The target is a DUF3168 domain-containing protein from Morganellaceae.

Target sequence: MKRKMIMRIIGSEQEIITKDLSNSKNDAVLINSISYSREKDENGTPILRLTIDKDWDHSTASIFDAIKNDEKIDITIKYFIEGEEPSIINYNNVIIDRIKSLFCADGFNFDDNLAIRQGKLYELIQVISYN

Starting binder sequence: GVSQEALEEREYLLRHYEKIKDEASEKFRKKMDDLAEEMKEAIKEGDNERLVFFVVSYQARLLKWKLEQ

Predicted complex (target, then binder):
């Protein structure tokens, strides 16, 4: 594995959203990919839209709560590339603008192997103003 | 109105919750009851987007419970 990305989310209401209660030392989740888009909001203000693709995991339910409550969050992304020091990027006091989750016909099966399913997508959309 | 797919997924998830609710904490049961009420309200109002949101939230909460056992 030559590249790895992990994300930690701290919510203003929920504290560490990405905390895994079954493993007290794990407060970050794996990310499949990140894409960035320089856009303008409805008023023409420049923004950076961050789209994060991750599988469903223990953080998913709390992310839904954050959206429901318009919870302000801090995001830390840590980027590992083999042979290099990790890169860390922080986005503070943002909200999740949108989440895309497939309402899948073959969805989760809690009675069988409830593996993380390919094709589940989160879209964490961050609004960043450029001066 | 609400979609048949969302209603069927809701029924499946509700049945799954019933199988495990006696093993779950009071805090977890309260959360699931609140989500179930949100789904009922969305159905009553014919708000499919809201229904889908809470069906998926319910499903995600069940996954979290299972992963943390």
């Amino acid at each position: 594995m030559k590249r790895k990305m992990i994300m930690r989310i701290i919510g203003s209401e929920q504290e560490i959203i990405t905390k895994d209660l079954s493993n007290s030392k794990n407060d970050a989740v794996l990310i499949n990919s990140i894409s960035y888009s320089r856009e303008k909001d409805e008023n023409g203000t420049p923004i950076l839209r961050l789209t994060i693709d991750k599988d469903w995991d223990h953080s998913t339910a709390s992310i839904f709560d954050a959206i429901k409550n318009d919870e302000k969050i801090d995001i830390t992304i840590k980027y590992f590339i083999e042979g290099e020091e990790p890169s860390i990027i922080n986005y503070n006091n943002v909200i999740i603008d949108r989440i895309k989750s497939l309402f899948c016909a073959d969805g989760f099966n809690f009675d069988d192997n409830l593996a993380i399913r390919q094709g589940k997508l989160y879209e964490l959309i961050q609004v960043i103003s450029y001066n | 109105g609400v979609s048949q797919e969302a209603l069927e997924e809701r029924e499946y998830l509700l049945r799954h919750y019933e199988k495990i609710k006696d093993e779950a904490s009071e805090k977890f049961r309260k959360k699931m009851d609140d989500l179930a009420e949100e789904m009922k309200e969305a159905i009553k109002e014919g708000d499919n987007e809201r229904l889908v949101f809470f069906v998926v939230s319910y499903q995600a909460r069940l996954l979290k419970w299972k992963l943390e056992q």

Nothing here is measured; every structure and every outcome is a prediction.

What does p.Phe53Leu do in the binder's third helix, where Phe53 rests against the target's Phe64, Ile67 and Lys68? The swap is predicted to be highly damaging relative to the baseline, the best design so far, which remains the starting sequence. The variant cannot be placed reliably on the target. Leucine is hydrophobic too, so the size and flat shape of the ring probably matter.

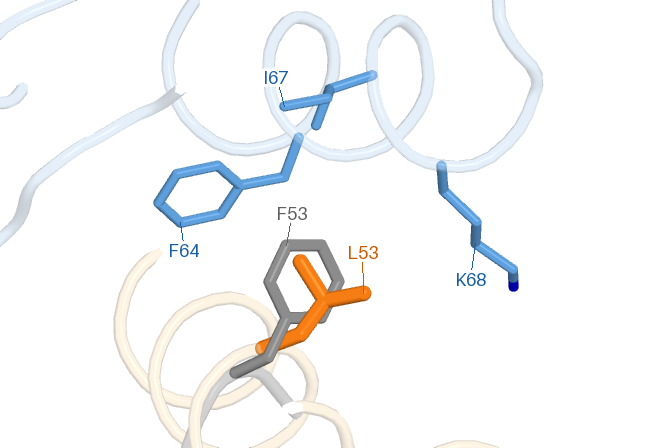
The p.Phe53Leu swap, with the old side chain gray, the new one orange and target residues Phe64, Ile67 and Lys68 blue. Each close-up shows one of several predicted models, with close polar atoms joined by dashes; the discussion ignores those that don't recur across predictions.

How does p.Glu9Trp fare in the first helix, where the binder's Glu9 has no lasting contact with the target? It is predicted to be tolerated, scoring about level with the baseline, and is not kept. The tryptophan reaches the target's Phe103 and Cys104, but added contact does not necessarily improve a design.

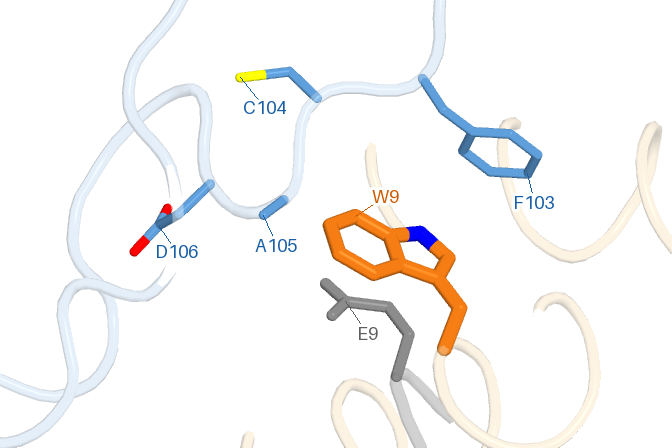
The p.Glu9Trp swap beside target residues Phe103, Cys104, Ala105 and Asp106.

What follows from p.Leu63Ile, which reshapes a third-helix side chain lying against the target's Trp56, Asp57 and Leu114? Predicted affinity falls, so leucine stays. Isoleucine keeps target Trp56 but trades the other partners for Phe110, while the binder's Leu67 loses target Asp57. Branching nearer the backbone may fit this surface less well.

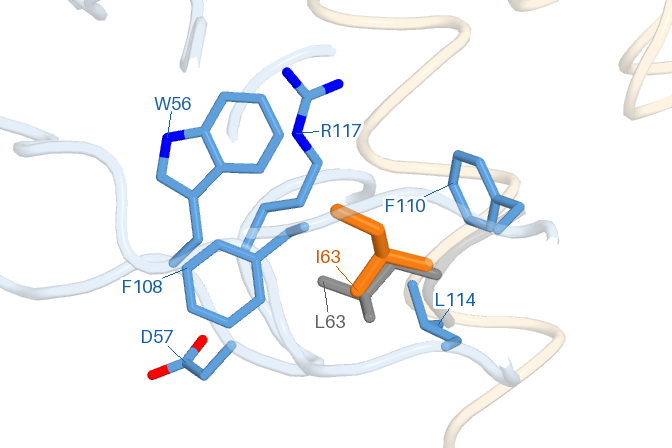
The p.Leu63Ile swap among target residues Trp56, Asp57, Phe110 and Leu114.

What happens when p.Ala6Lys adds a positive charge to the first helix, at an alanine with no steady target partner? This variant is predicted to bind more weakly and is set aside. The lysine sits close to the target's Arg117, making repulsion between like charges a likely cause.

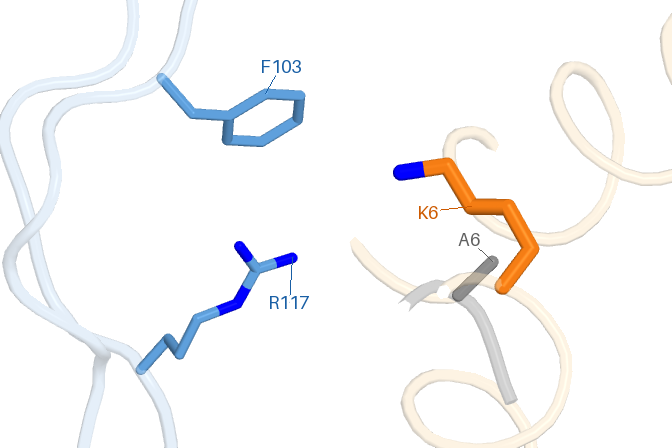
The p.Ala6Lys swap with the target's Phe103 and Arg117.

How does p.Phe53Met compare, putting a flexible chain where the binder's ring meets target Phe64, Ile67 and Lys68? It scores far below the baseline, which stands. No dependable model of the complex emerges. As with leucine, a nonpolar side chain alone seems unable to replace the ring.

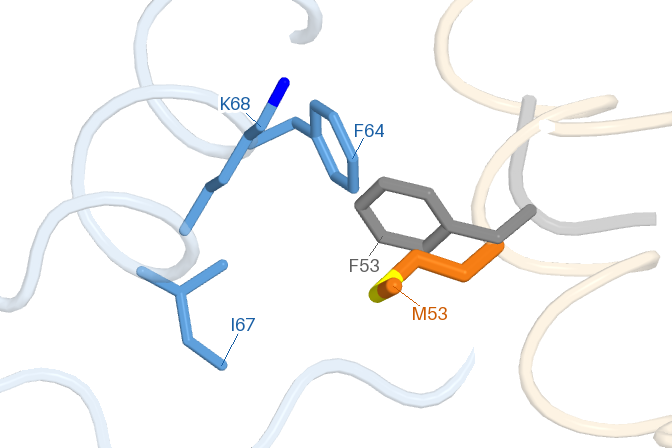
The p.Phe53Met swap with target residues Phe64, Ile67 and Lys68.

What is the effect of p.Val55Met, at a third-helix valine that does not consistently touch the target? The swap is predicted to be damaging and is dropped. Methionine finds no lasting partner either, so the contacts do not explain the result.

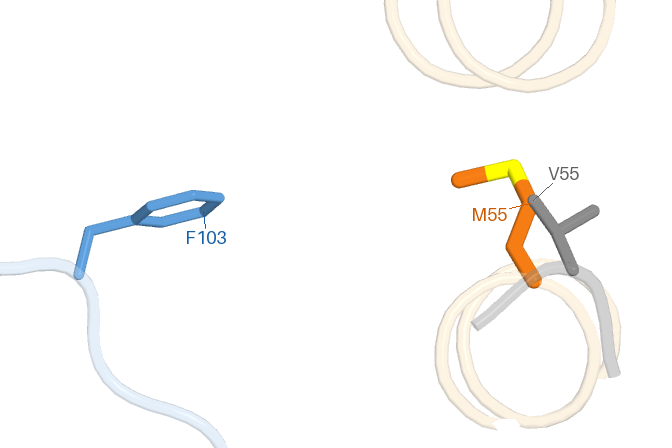
The p.Val55Met swap and the target's Phe103.

What comes of p.Glu68Gly, which removes a side chain near the end of the third helix that touches target Leu21? Predicted affinity drops, and glutamate is retained. The Leu21 contact disappears, although hydrogen bonds form from binder Tyr12 to the backbone of target Phe108 and from binder Lys64 to target Ser62. Lost packing and glycine's tendency to loosen helices may outweigh these gains.

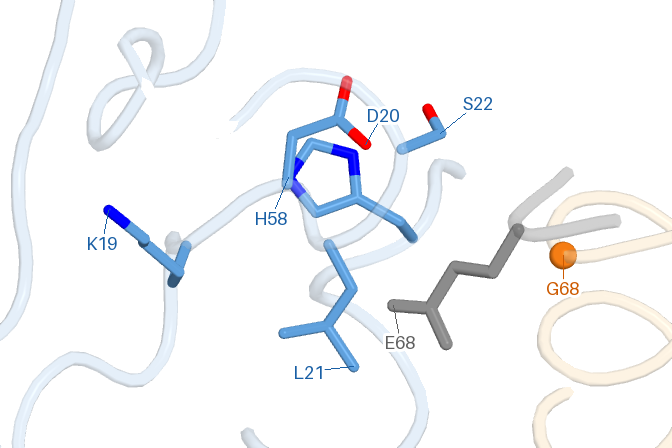
The p.Glu68Gly swap near target residues Asp20, Leu21, Ser22 and His58.

How does the design respond to p.Phe53Ile, with a branched side chain replacing the ring against target Phe64, Ile67 and Lys68? It is predicted to bind far more weakly, leaving the baseline unchanged. Its position on the target becomes uncertain. Like leucine and methionine, isoleucine lacks the broad aromatic face that this patch appears to prefer.

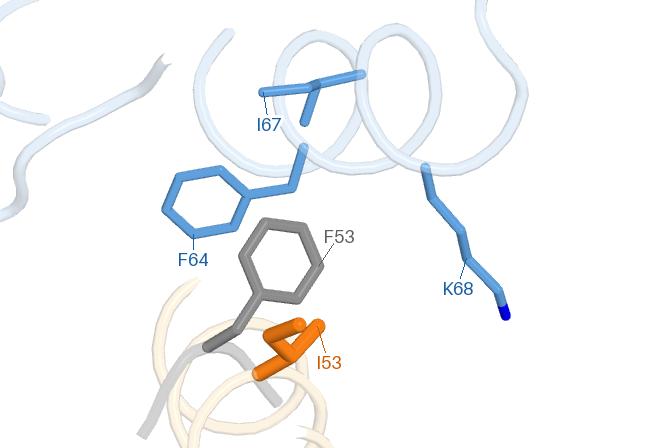
The p.Phe53Ile swap beside the target's Phe64, Ile67 and Lys68.

What does p.Arg61Lys do in the third helix, where the binder's Arg61 touches target Ala61 and forms a salt bridge with target Asp65? Predicted affinity falls steeply, and the swap is discarded. There is no trustworthy bound arrangement to inspect. Since lysine preserves the positive charge, side-chain shape or hydrogen-bond geometry probably counts here.

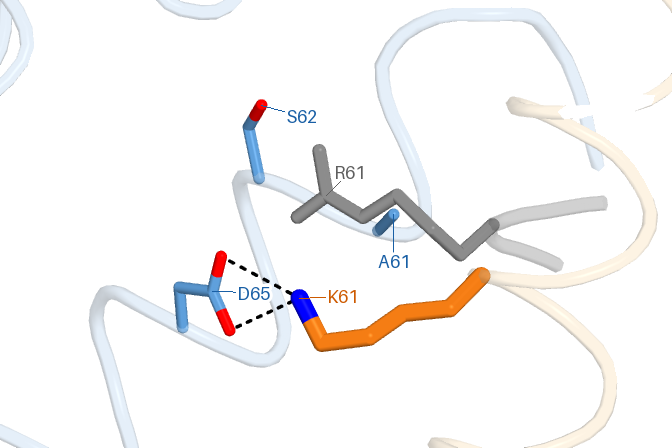
The p.Arg61Lys swap with target residues Ala61, Ser62 and Asp65.

Where does p.Val55Leu rank, enlarging the third-helix valine that has no regular target contact? This trial scores below the baseline, so valine stays. The complex cannot be modelled with confidence. Both leucine and methionine are larger than valine, which hints at limited room, though no contact demonstrates it.

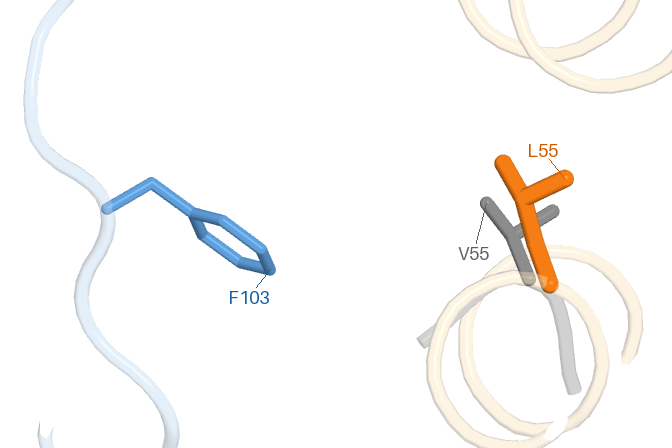
The p.Val55Leu swap shown with target Phe103.

What happens when p.Glu68Phe puts an aromatic ring in place of the binder's glutamate beside target Leu21? The swap is predicted to be severely damaging and is not adopted. No reliable placement is found for the binder. Taken with the glycine trial, this suggests that the helix end favors a polar or charged side chain, despite its hydrophobic neighbor.

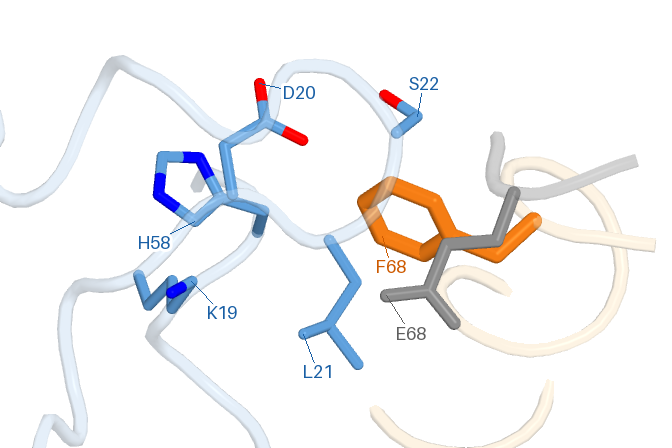
The p.Glu68Phe swap near the target's Asp20, Leu21, Ser22 and His58.

How does p.Ser57Trp fare, adding bulk where a small third-helix serine lies against target Phe64? The variant is predicted to bind more weakly, and serine remains. Tryptophan touches the target's Phe64, Asp65 and Lys68, while binder Val56 gains target Ser101 and binder Lys64 hydrogen-bonds to target Ser62. However, the binder's Phe53, Phe54 and Val56 lose the target's Ile67, Lys68 and Trp56, respectively. The large ring seems to make its contacts at its neighbors' expense.

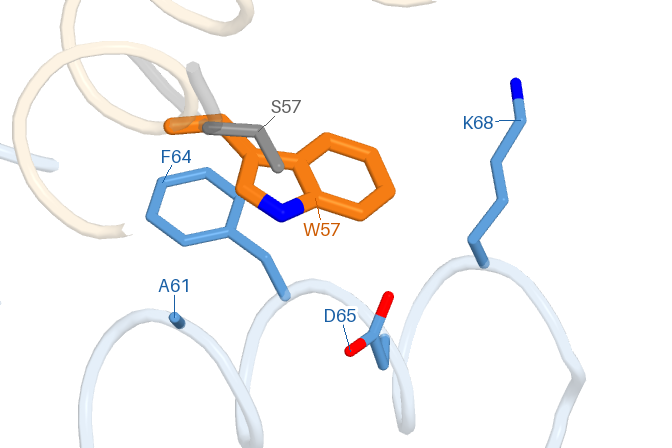
The p.Ser57Trp swap among target residues Ala61, Phe64, Asp65 and Lys68.

What follows from p.Gln59Ile, at a third-helix glutamine that meets the target's Trp56 and Phe108? Predicted affinity is essentially unchanged, and the baseline keeps glutamine. Isoleucine preserves those contacts and adds target Phe110. This aromatic patch apparently accepts either a polar or a nonpolar partner.

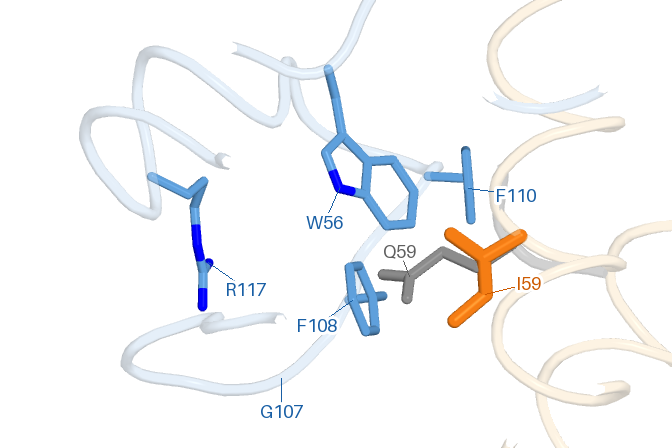
The p.Gln59Ile swap with the target's Trp56, Phe108 and Phe110.

What does p.Lys64Asn do, replacing a third-helix lysine that leans on target Ala61? It scores far below the baseline and is left behind. The model gives no convincing binding arrangement. Asparagine is shorter, uncharged and less suited to a helix, and any of these differences could contribute.

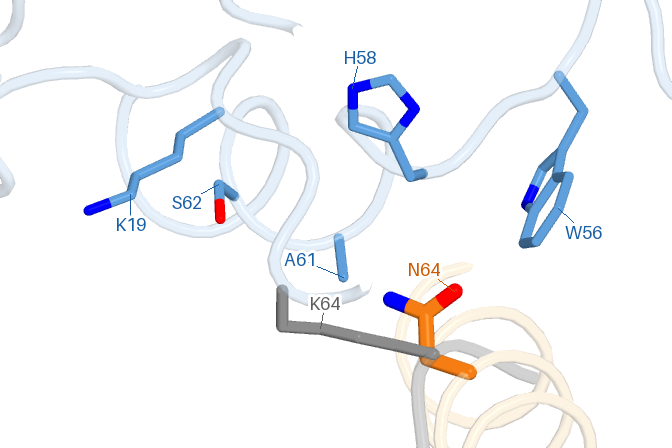
The p.Lys64Asn swap near target residues His58, Ala61 and Ser62.

How does p.Phe54Asp compare, placing a negative charge where a third-helix ring rests on the target's Lys68? Predicted affinity falls, so phenylalanine is kept. Aspartate makes no steady target contact, although binder His16 now touches target Asp111. The likely cost is lost packing against the lysine, with no salt bridge to compensate.

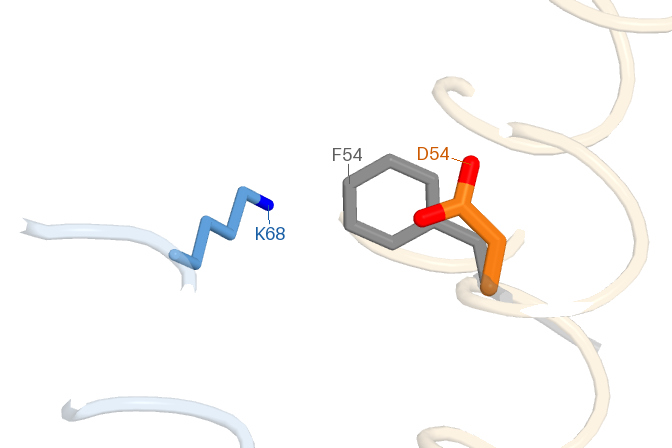
The p.Phe54Asp swap and target Lys68.

What comes of p.Arg61His, at the binder arginine that touches target Ala61 and pairs with target Asp65? The swap is predicted to be advantageous and enters the baseline. Histidine keeps the Ala61 contact and meets Asp65 through a hydrogen bond instead of a salt bridge, while binder Leu67 loses target Asp57. Histidine and arginine both carry flat hydrogen-bonding groups, which lysine lacks, and the more compact histidine may fit with less loss of flexibility.

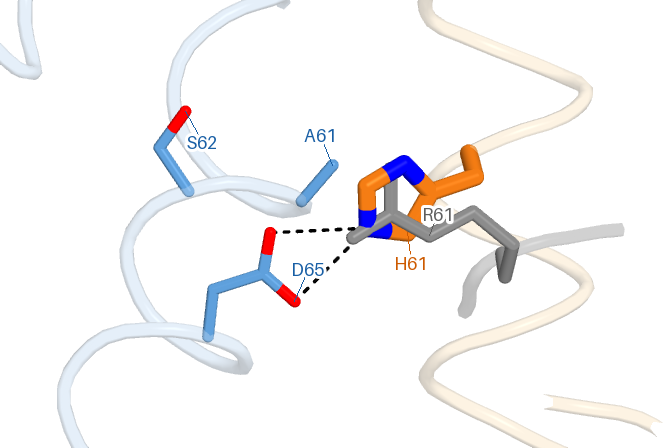
The p.Arg61His swap beside the target's Ala61, Ser62 and Asp65.

With His61 now in the binder, how does p.Phe53Leu fare at the ring that still contacts target Phe64, Ile67 and Lys68? The variant is predicted to bind far more weakly than the new baseline and is dropped. Its placement is again uncertain, suggesting that His61 does not relieve the dependence on this ring.

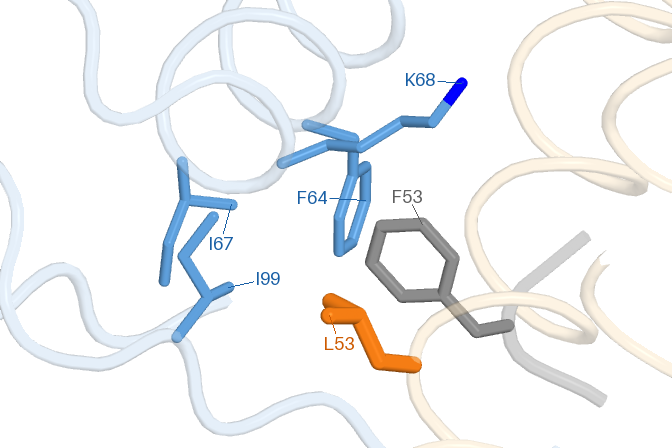
The p.Phe53Leu swap with target residues Phe64, Ile67, Lys68 and Ile99.

What happens when p.Phe53Tyr adds a hydroxyl to that same ring, against target Phe64, Ile67 and Lys68? Predicted affinity falls sharply, and phenylalanine stays. Tyrosine touches target Phe64 and hydrogen-bonds to its backbone, but loses Ile67 and Lys68. Aromatic character alone seems insufficient, perhaps because accommodating the hydroxyl shifts the ring out of position.

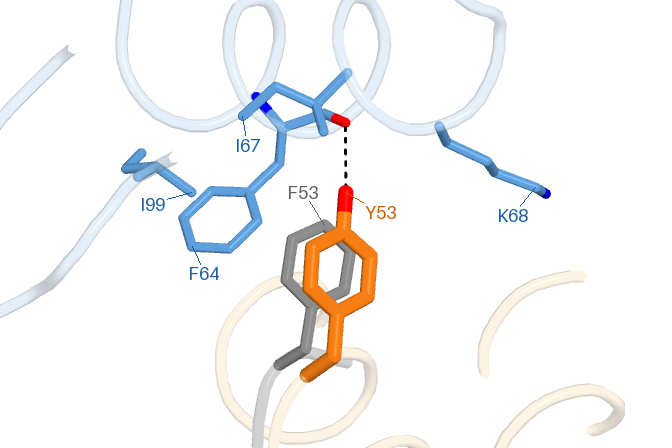
The p.Phe53Tyr swap among the target's Phe64, Ile67, Lys68 and Ile99.

What is the effect of p.Val56Asn, which puts a polar amide where a third-helix valine meets target Trp56 and Phe64? This variant is predicted to bind more tightly and becomes the baseline. Asparagine keeps the same partners, while binder Ala60 gains target Phe64 and binder Leu63 gains target Asp57. The helix may settle more closely against the target, though asparagine's own contacts do not explain why.

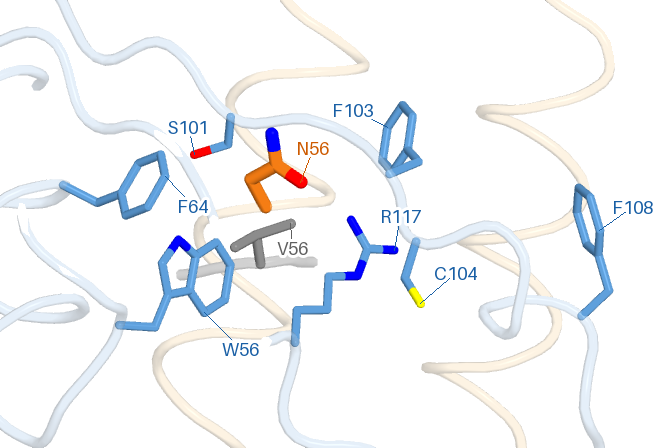
The p.Val56Asn swap with target residues Trp56, Phe64, Ser101 and Phe103.

The best design overall carries p.Val56Asn/p.Arg61His. It scores far above the starting binder, and its interface is predicted with confidence.

Final binder sequence: GVSQEALEEREYLLRHYEKIKDEASEKFRKKMDDLAEEMKEAIKEGDNERLVFFVNSYQAHLLKWKLEQ

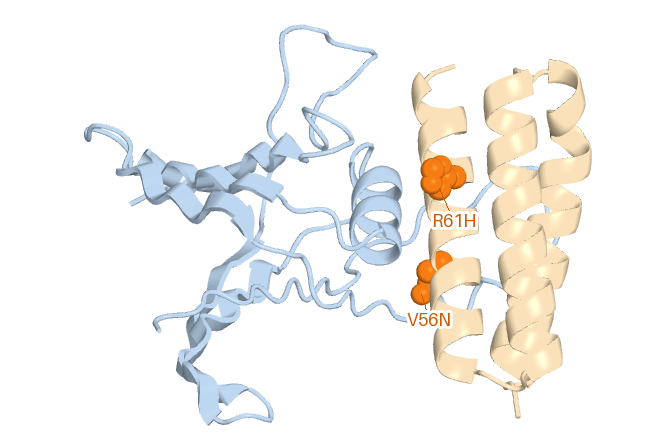
The whole final complex, with the target pale blue, the binder pale orange and the side chains of p.Val56Asn/p.Arg61His as orange spheres.

The predictions favor a binder whose third helix lies along the target's Trp56, Ala61 and Phe64. The clearest requirement is phenylalanine at binder position 53, which in the final model contacts target Phe64, Ile67, Lys68 and Ile99. Leucine, isoleucine, methionine and tyrosine all fare far worse there. Histidine is preferred at binder position 61, hydrogen-bonding to target Asp65, which also forms a salt bridge with Lys31 of the binder's second helix. At binder position 56, asparagine is favored over valine despite its aromatic surroundings.

Around these, the predictions favor keeping the binder's Phe54 against target Lys68, a small serine at 57, leucine at 63, lysine at 64 and glutamate at 68. The binder's Ala60 sits against target Trp56, Thr60, Ala61 and Phe64 and probably needs to stay small, although no trial tests this. There is more latitude at binder positions 9 and 59, where tryptophan and isoleucine, respectively, add contact without a predicted gain.

The swaps to avoid in the binder are those that bring positive charge to position 6 near target Arg117, enlarge position 55, put a bulky ring at 57 or rely on lysine at 61. Against this target, the predictions appear to favor the exact fit of each side chain over general chemical similarity or extra contact.